Substitutions in a nanobody modelled against a YlbF family regulator

A tyrosine on one helix of the target, a YlbF family regulator, lay at the center of the site, where the nanobody's CDR1 and CDR3 loops met around it. All structures and binding outcomes described here were predicted by computation, and none was measured.

Target sequence: MNVMELAAELGKMIKADPRIEELNRARAAYEADKELQAAVNEYNAQSEALNQEYRKDTPDQEFLKLIEERIHALYKQISMNVNMVALNAAQDAVNSFMNEVNGEITYQITGERPCTHDCSTCSGCEH

Starting nanobody: EVQLVESGGGVVQPGGSLRLSCVASRIAFRFSWIAWYRQTPGNQRDWLATISPSGGTYYADSVKGRFTVSRDNAKNTVYLQMNSLRPEDTALYYCRDEVLEYWGQGTLVTVSS

Backbone model:
């Protein structure tokens, strides 16, 4: 079995991992949440309006303030949405999992693991 | 829960450079407004720079031209590139989500010969 065949088998095992399955479910719920998607769409539109106003020779400071206040309100709304919270958690779990996988590959290549918060387990965290 | 973790602090000589990182987790990062602050003992935290979700950047006059804030949404990370460092830049540096009001724990930067 060559390196590319092993890489393919690794990809299949990762795809079947419960963390990946949860990420897929959370993404689907994110896309299906109409209230959340409306907030995201308005956020994008307000962000474009903000950018266009900043590009003007003399931006209207009252208009900028109003757009920024609305963008901040939308960010709070998006951040509190249950499907957004679930998606963020699922992404964090997959990122941690993939960091562990990549760390093992790096360890097998170099004999050193990537640095983590616990420097007692990582030779690369010396000052 | 939302976490912001700063890193990249250290000791550098005057005129030197450092790049700080702020890694965020459990956050809708691509919608976030992230800022850098610094604090010396006995003083309030001073705002330095803010980066918008779209990459728009804003700076305090004291650091404009020397510091550059940037973001990498794929890594949930905001950077502060600090150039032409001076002894008065010695401080504890924090990142903050400006809207959700979460703070990191800070990373120490010391500029001395």
């Amino acid at each position: 079995m060559n390196v590319m065949e092993l890489a393919a088998e690794l990809g299949k095992m990762i795809k079947a991992d419960p963390r990946i399955e949860e990420l897929n479910r959370a993404r689907a719920a994110y896309e299906a949440d109409k209230e959340l998607q409306a907030a995201v769409n308005e956020y994008n539109a307000q962000s474009e309006a903000l950018n266009q106003e900043y590009r003007k020779d003399t931006p209207d400071q009252e208009f900028l303030k109003l757009i920024e206040e609305r963008i901040h309100a939308l960010y709070k709304q998006i951040s509190m949405n249950v499907n957004m919270v679930a998606l963020n958690a699922a992404q964090d779990a997959v990122n941690s999992f993939m960091n562990e996988v990549n760390g093992e590959i790096t360890y097998q290549i170099t004999g050193e693991r990537p640095c983590t918060h616990d420097c007692s387990t990582c030779s690369g965290c010396e000052h | 829960e939302v976490q912001l973790v700063e890193s990249g602090g250290g000791v550098v000589q005057p005129g030197g450079s450092l790049r700080l990182s702020c890694v965020a987790s459990r956050i809708a990062f691509r919608f976030s407004w992230i800022a850098w602050y610094r604090q010396t003992p006995g003083n309030q935290r001073d705002w330095l720079a803010t980066i918008s979700p779209s990459g728009g950047t804003y700076y305090a006059d004291s650091v404009k031209g020397r510091f550059t804030v940037s973001r990498d949404n794929a890594k949930n990370t905001v950077y502060l590139q600090m150039n032409s460092l001076r002894p008065e830049d010695t401080a504890l540096y924090y990142c903050r989500d400006e809207v959700l009001e979460y703070w990191g724990q800070g990373t120490l930067v010391t500029v001395s010969s």

Residues are numbered sequentially along each chain, without an antibody scheme. The central tyrosine, target Y75, was surrounded by binder F31, S32, D97, V99 and L100. Each candidate was made from, and compared with, the best design so far, called the parent sequence.

1. D97G, in CDR3, was computed to be strongly unfavorable. The aspartate had packed against target Y75 and formed a hydrogen bond with it. Glycine has no side chain to do either, and it also makes the backbone more flexible. Either effect may explain why the candidate could not be placed reliably on the target.

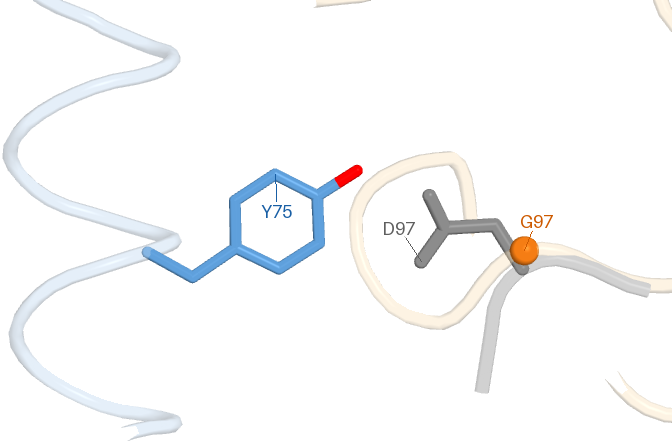
D97G laid onto the parent's pose beside target Y75, with the old side chain in gray, the new residue in orange and the target in blue. Each close-up shows one of several predicted models, with close polar atoms joined by dashes; the discussion ignores those that don't recur across predictions.

2. The calculation strongly disfavored the CDR1 pair I27K and R30G. Binder I27 had only grazed target Y75 and N88, while R30 had hydrogen-bonded to target Y30. The candidate had no dependable binding position. One substitution put a charge in place of a hydrophobic group and the other removed a side chain, and their effects could not be separated.

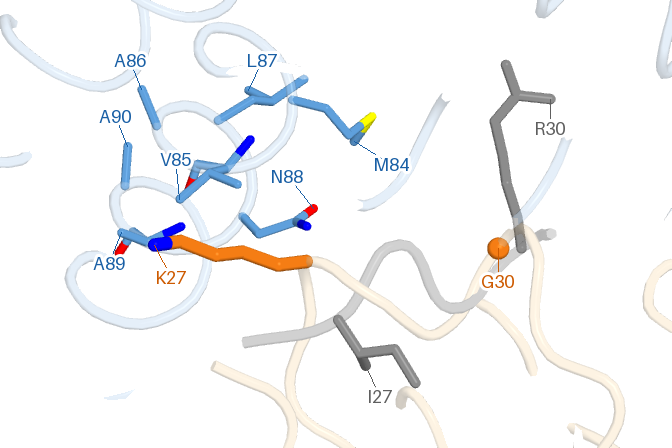
I27K and R30G laid onto the parent's pose, with target residues M84 to A90.

3. S52L, in CDR2, was favored by the calculation. The serine had made no lasting contact, whereas the longer, nonpolar leucine just reached target L50. Binder W33 also gained packing against target E68, so the benefit may have come partly from a better-seated neighbor. S52L was carried into the parent sequence.

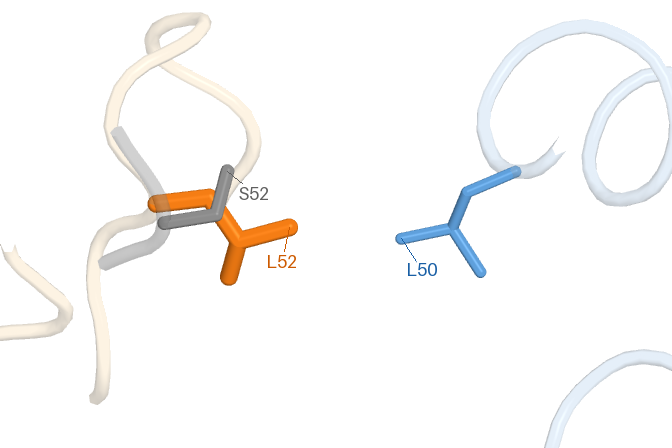
S52L beside target L50.

4. R26G, in CDR1, was computed to be unfavorable. The arginine had lain against target A89 and D92 and formed a salt bridge with the latter. Glycine preserved only the backbone hydrogen bond to D92, which suggested that the long, positively charged side chain added to predicted binding at this acidic spot.

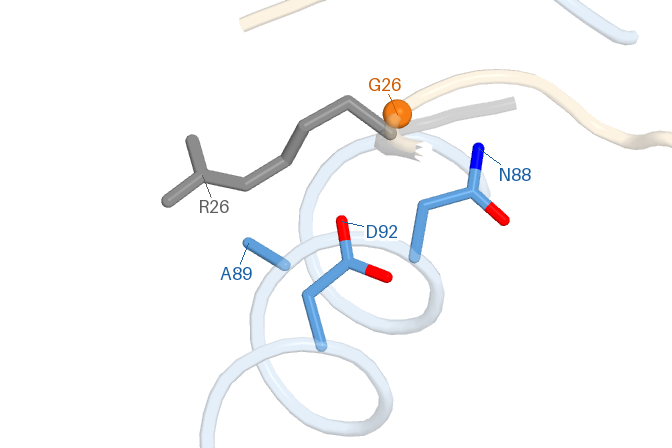
R26G with target N88, A89 and D92.

5. Together, S32W in CDR1 and L52F in CDR2 were heavily disfavored by the calculation. The small S32 had rested against target Y75, and L52 had lightly touched target L50. With both enlarged to aromatic residues, no convincing complex emerged. Crowding beside Y75 was a plausible cause, although neither substitution was examined alone.

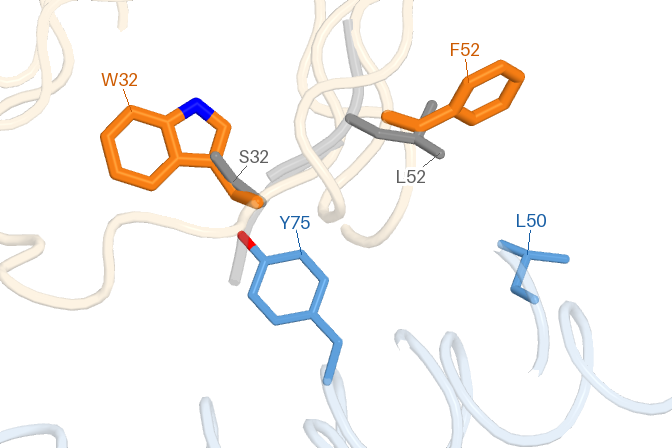
S32W and L52F laid onto the parent's pose, with target L50 and Y75.

6. L100Y, in CDR3, was computed to be highly unfavorable. The leucine had fitted against target Y75, K76 and S79, along one helix. The candidate's position was uncertain, so the tyrosine's contacts could not be read, but its longer, rigid ring may have been hard to accommodate there.

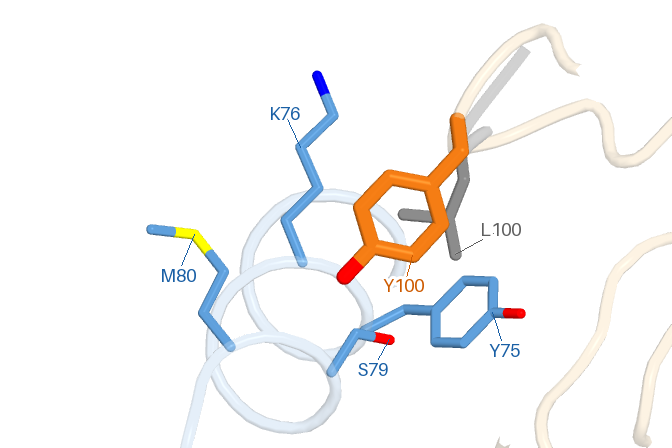
L100Y laid onto the parent's pose, with target Y75, K76, S79 and M80.

7. The calculation strongly disfavored F31L, in CDR1. The phenylalanine had nestled among target V40, Y43, Y75 and I78. Leucine kept the backbone hydrogen bond to Y43 and most of the packing, but no longer reached V40. Binder R26 also lost its contact with target A89, and binder R30 its hydrogen bond to target Y30. The full ring apparently filled this hydrophobic pocket and helped position the loop.

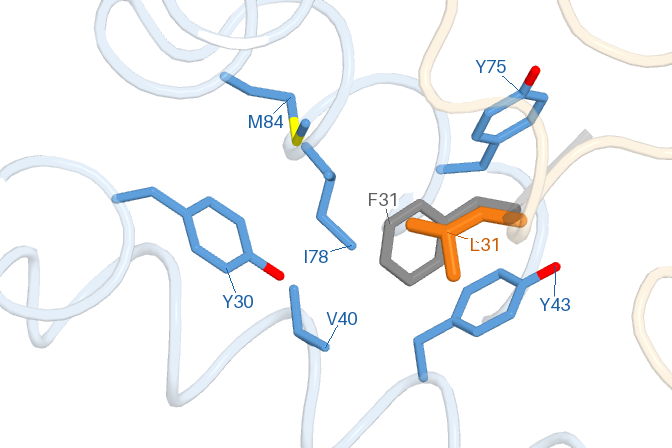
F31L among target Y30, V40, Y43, Y75, I78 and M84.

8. R30Q in CDR1, combined with Y58F in CDR2, was computed to be favorable. The glutamine only brushed target Y30 and M84, giving up the arginine's hydrogen bond to Y30. The phenylalanine still packed against target Y54 but lacked the tyrosine's hydrogen bond to it. These contacts did not explain the gain, and neither substitution could be credited alone. Both entered the parent sequence.

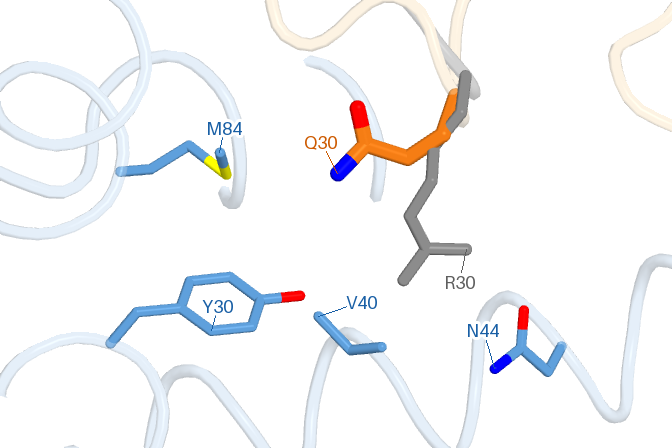
R30Q with target Y30, V40, N44 and M84.

9. The adjacent CDR3 substitutions V99R and L100I were strongly disfavored by the calculation. V99 had lain against target H72, Y75 and K76, and L100 against Y75, K76 and S79. No reliable placement was found for the candidate. A long, positive arginine may have fitted poorly beside K76, though the altered shape at position 100 could also have contributed.

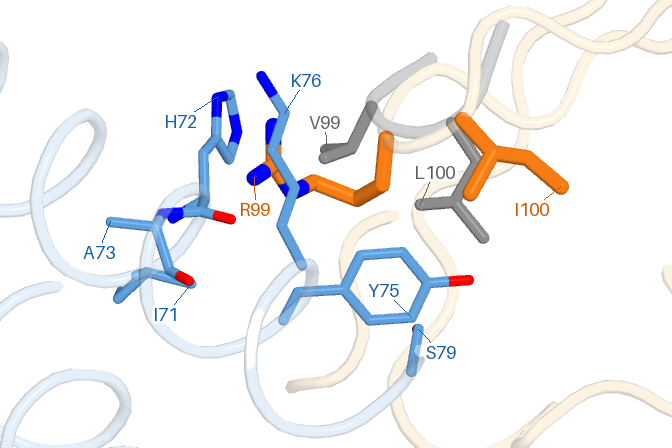
V99R and L100I laid onto the parent's pose, with target H72, Y75, K76 and S79.

10. W33L, in CDR1, was computed to be very unfavorable. The broad tryptophan ring had spanned target L50, E68, I71 and H72. Leucine made only glancing contact with target Y43, I71, H72 and Y75. As at position 31, hydrophobic character seemed insufficient without the size to cover the surface.

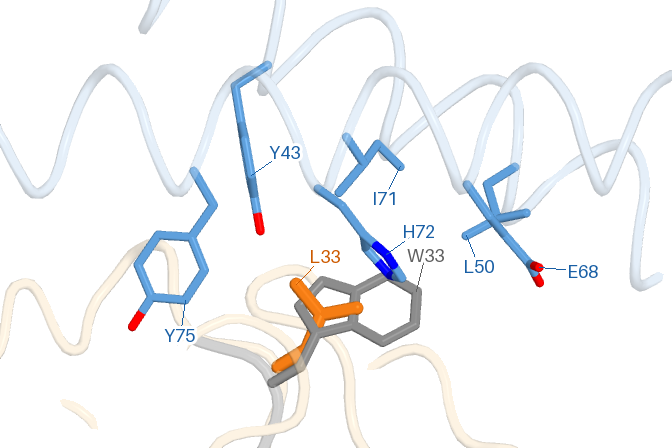
W33L with target Y43, L50, E68, I71, H72 and Y75.

11. A28V, in CDR1, was disfavored by the calculation, and by a wide margin. The alanine's methyl group had sat against target M84, and with valine the complex could not be modelled with confidence. Valine branches close to the backbone, so it may have crowded a snug contact or distorted the loop.

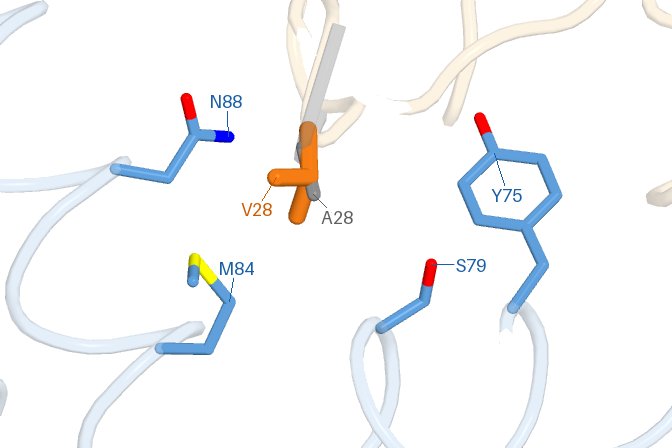
A28V with target Y75, S79, M84 and N88.

12. On its own, L100I was computed to be unfavorable. Leucine's packing against target Y75, K76 and S79 dwindled to faint contact with Y75 and S79. Because these side chains are isomers, the result pointed to the importance of where the branch falls. The penalty was milder than in candidate 9, implying that V99R had added to that loss.

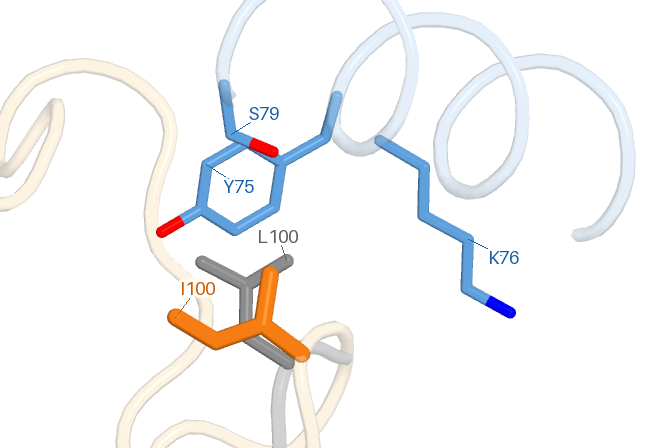
L100I with target Y75, K76 and S79.

13. F58I, in CDR2, was computed to be roughly neutral. The phenylalanine had rested against target Y54, whereas isoleucine made no persistent contact with the target. That ring contact therefore seemed to contribute little to predicted binding. The parent sequence retained F58.

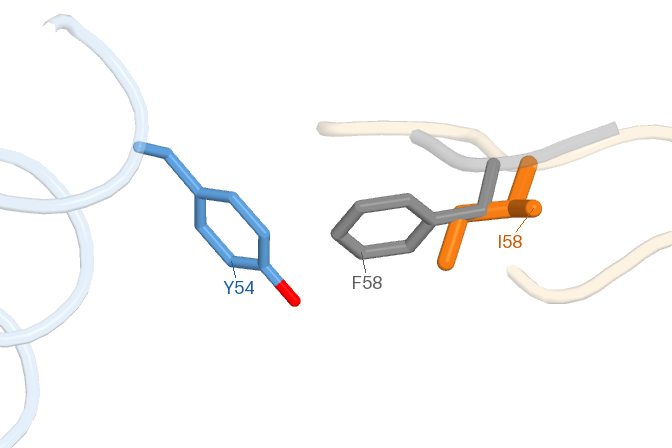
F58I beside target Y54.

14. The calculation heavily disfavored R26A in CDR1 together with L100A in CDR3. These substitutions removed the arginine that met target A89 and paired with D92, along with the leucine that covered target Y75, K76 and S79. No trustworthy pose remained. Both positions had been sensitive individually, but their shares of this loss were unknown.

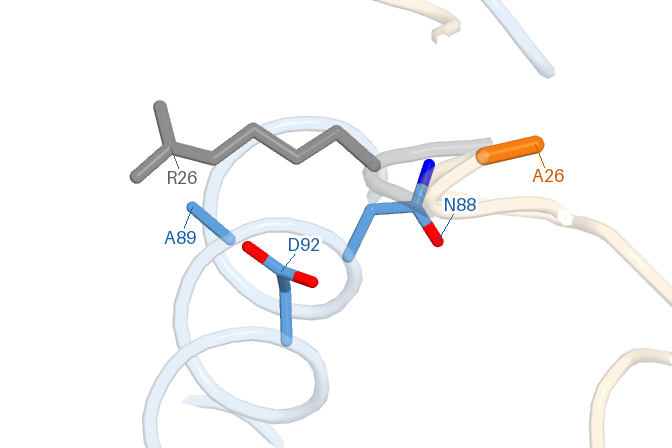
R26A laid onto the parent's pose, with target N88, A89 and D92.

15. D97S, in CDR3, was computed to be strongly unfavorable. Where the aspartate had packed against and hydrogen-bonded to target Y75, serine left the nanobody without a well-defined position. Serine can form hydrogen bonds, but it is shorter and uncharged. Taken with D97G, this suggested that the reach or charge of the carboxylate mattered.

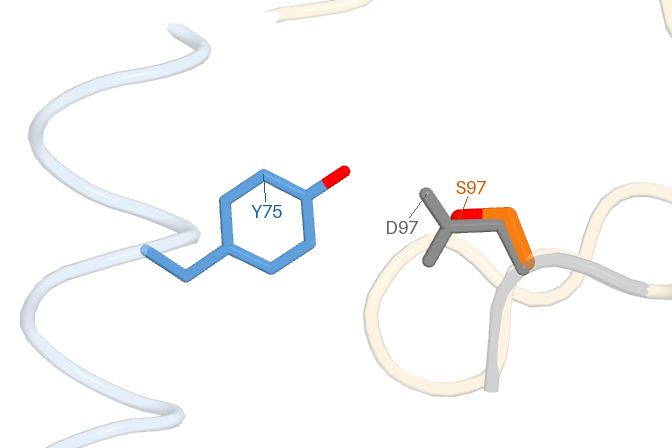
D97S laid onto the parent's pose beside target Y75.

16. The calculation favored G56R, in CDR2. The glycine had no consistent contact, whereas arginine hydrogen-bonded to target N51 and lay against target Y54. It also came close to the like charge of target R55, but the new contacts apparently outweighed any repulsion. G56R was kept.

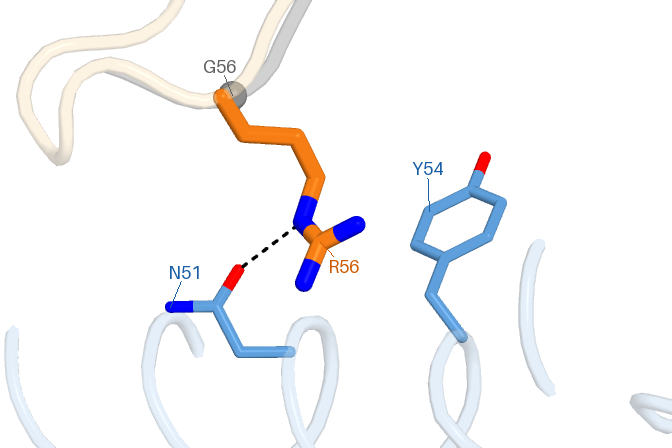
G56R with target N51 and Y54.

Candidate 16 was the best design overall. It carried R30Q, S52L, G56R and Y58F, and the calculation strongly favored it over the starting nanobody. Its confidently predicted interface retained the cluster around target Y75 and included a contact between framework V5 and target H117.

Final nanobody: EVQLVESGGGVVQPGGSLRLSCVASRIAFQFSWIAWYRQTPGNQRDWLATILPSGRTFYADSVKGRFTVSRDNAKNTVYLQMNSLRPEDTALYYCRDEVLEYWGQGTLVTVSS

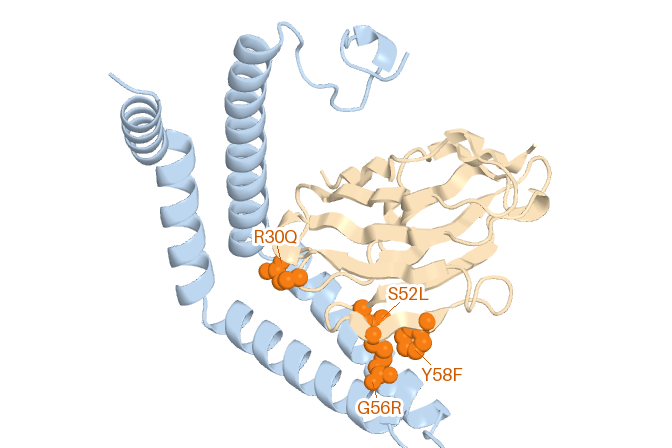
The whole final complex, with the target in pale blue, the binder in pale orange and the side chains that differ from the start as orange spheres.

Overall, the predictions favored a binder that preserved a close fit around target Y75 and the adjoining helical surface. This meant large aromatic side chains at binder F31 and W33, aspartate at 97 to bond with Y75, leucine at 100, a small alanine at 28 against target M84, and arginine at 26 opposite target D92. Keeping S32 and V99 also appeared preferable, although that evidence came from paired substitutions.

The individually favored substitutions lay in CDR2, where previously idle positions reached the target through leucine at 52 and arginine at 56. Glutamine at 30 and phenylalanine at 58 were favored as a pair, and position 58 also tolerated isoleucine. The predictions argued against shrinking the aromatic anchors, shortening D97 or R26, adding bulk at 28, or reshaping L100, even with substitutions that looked conservative.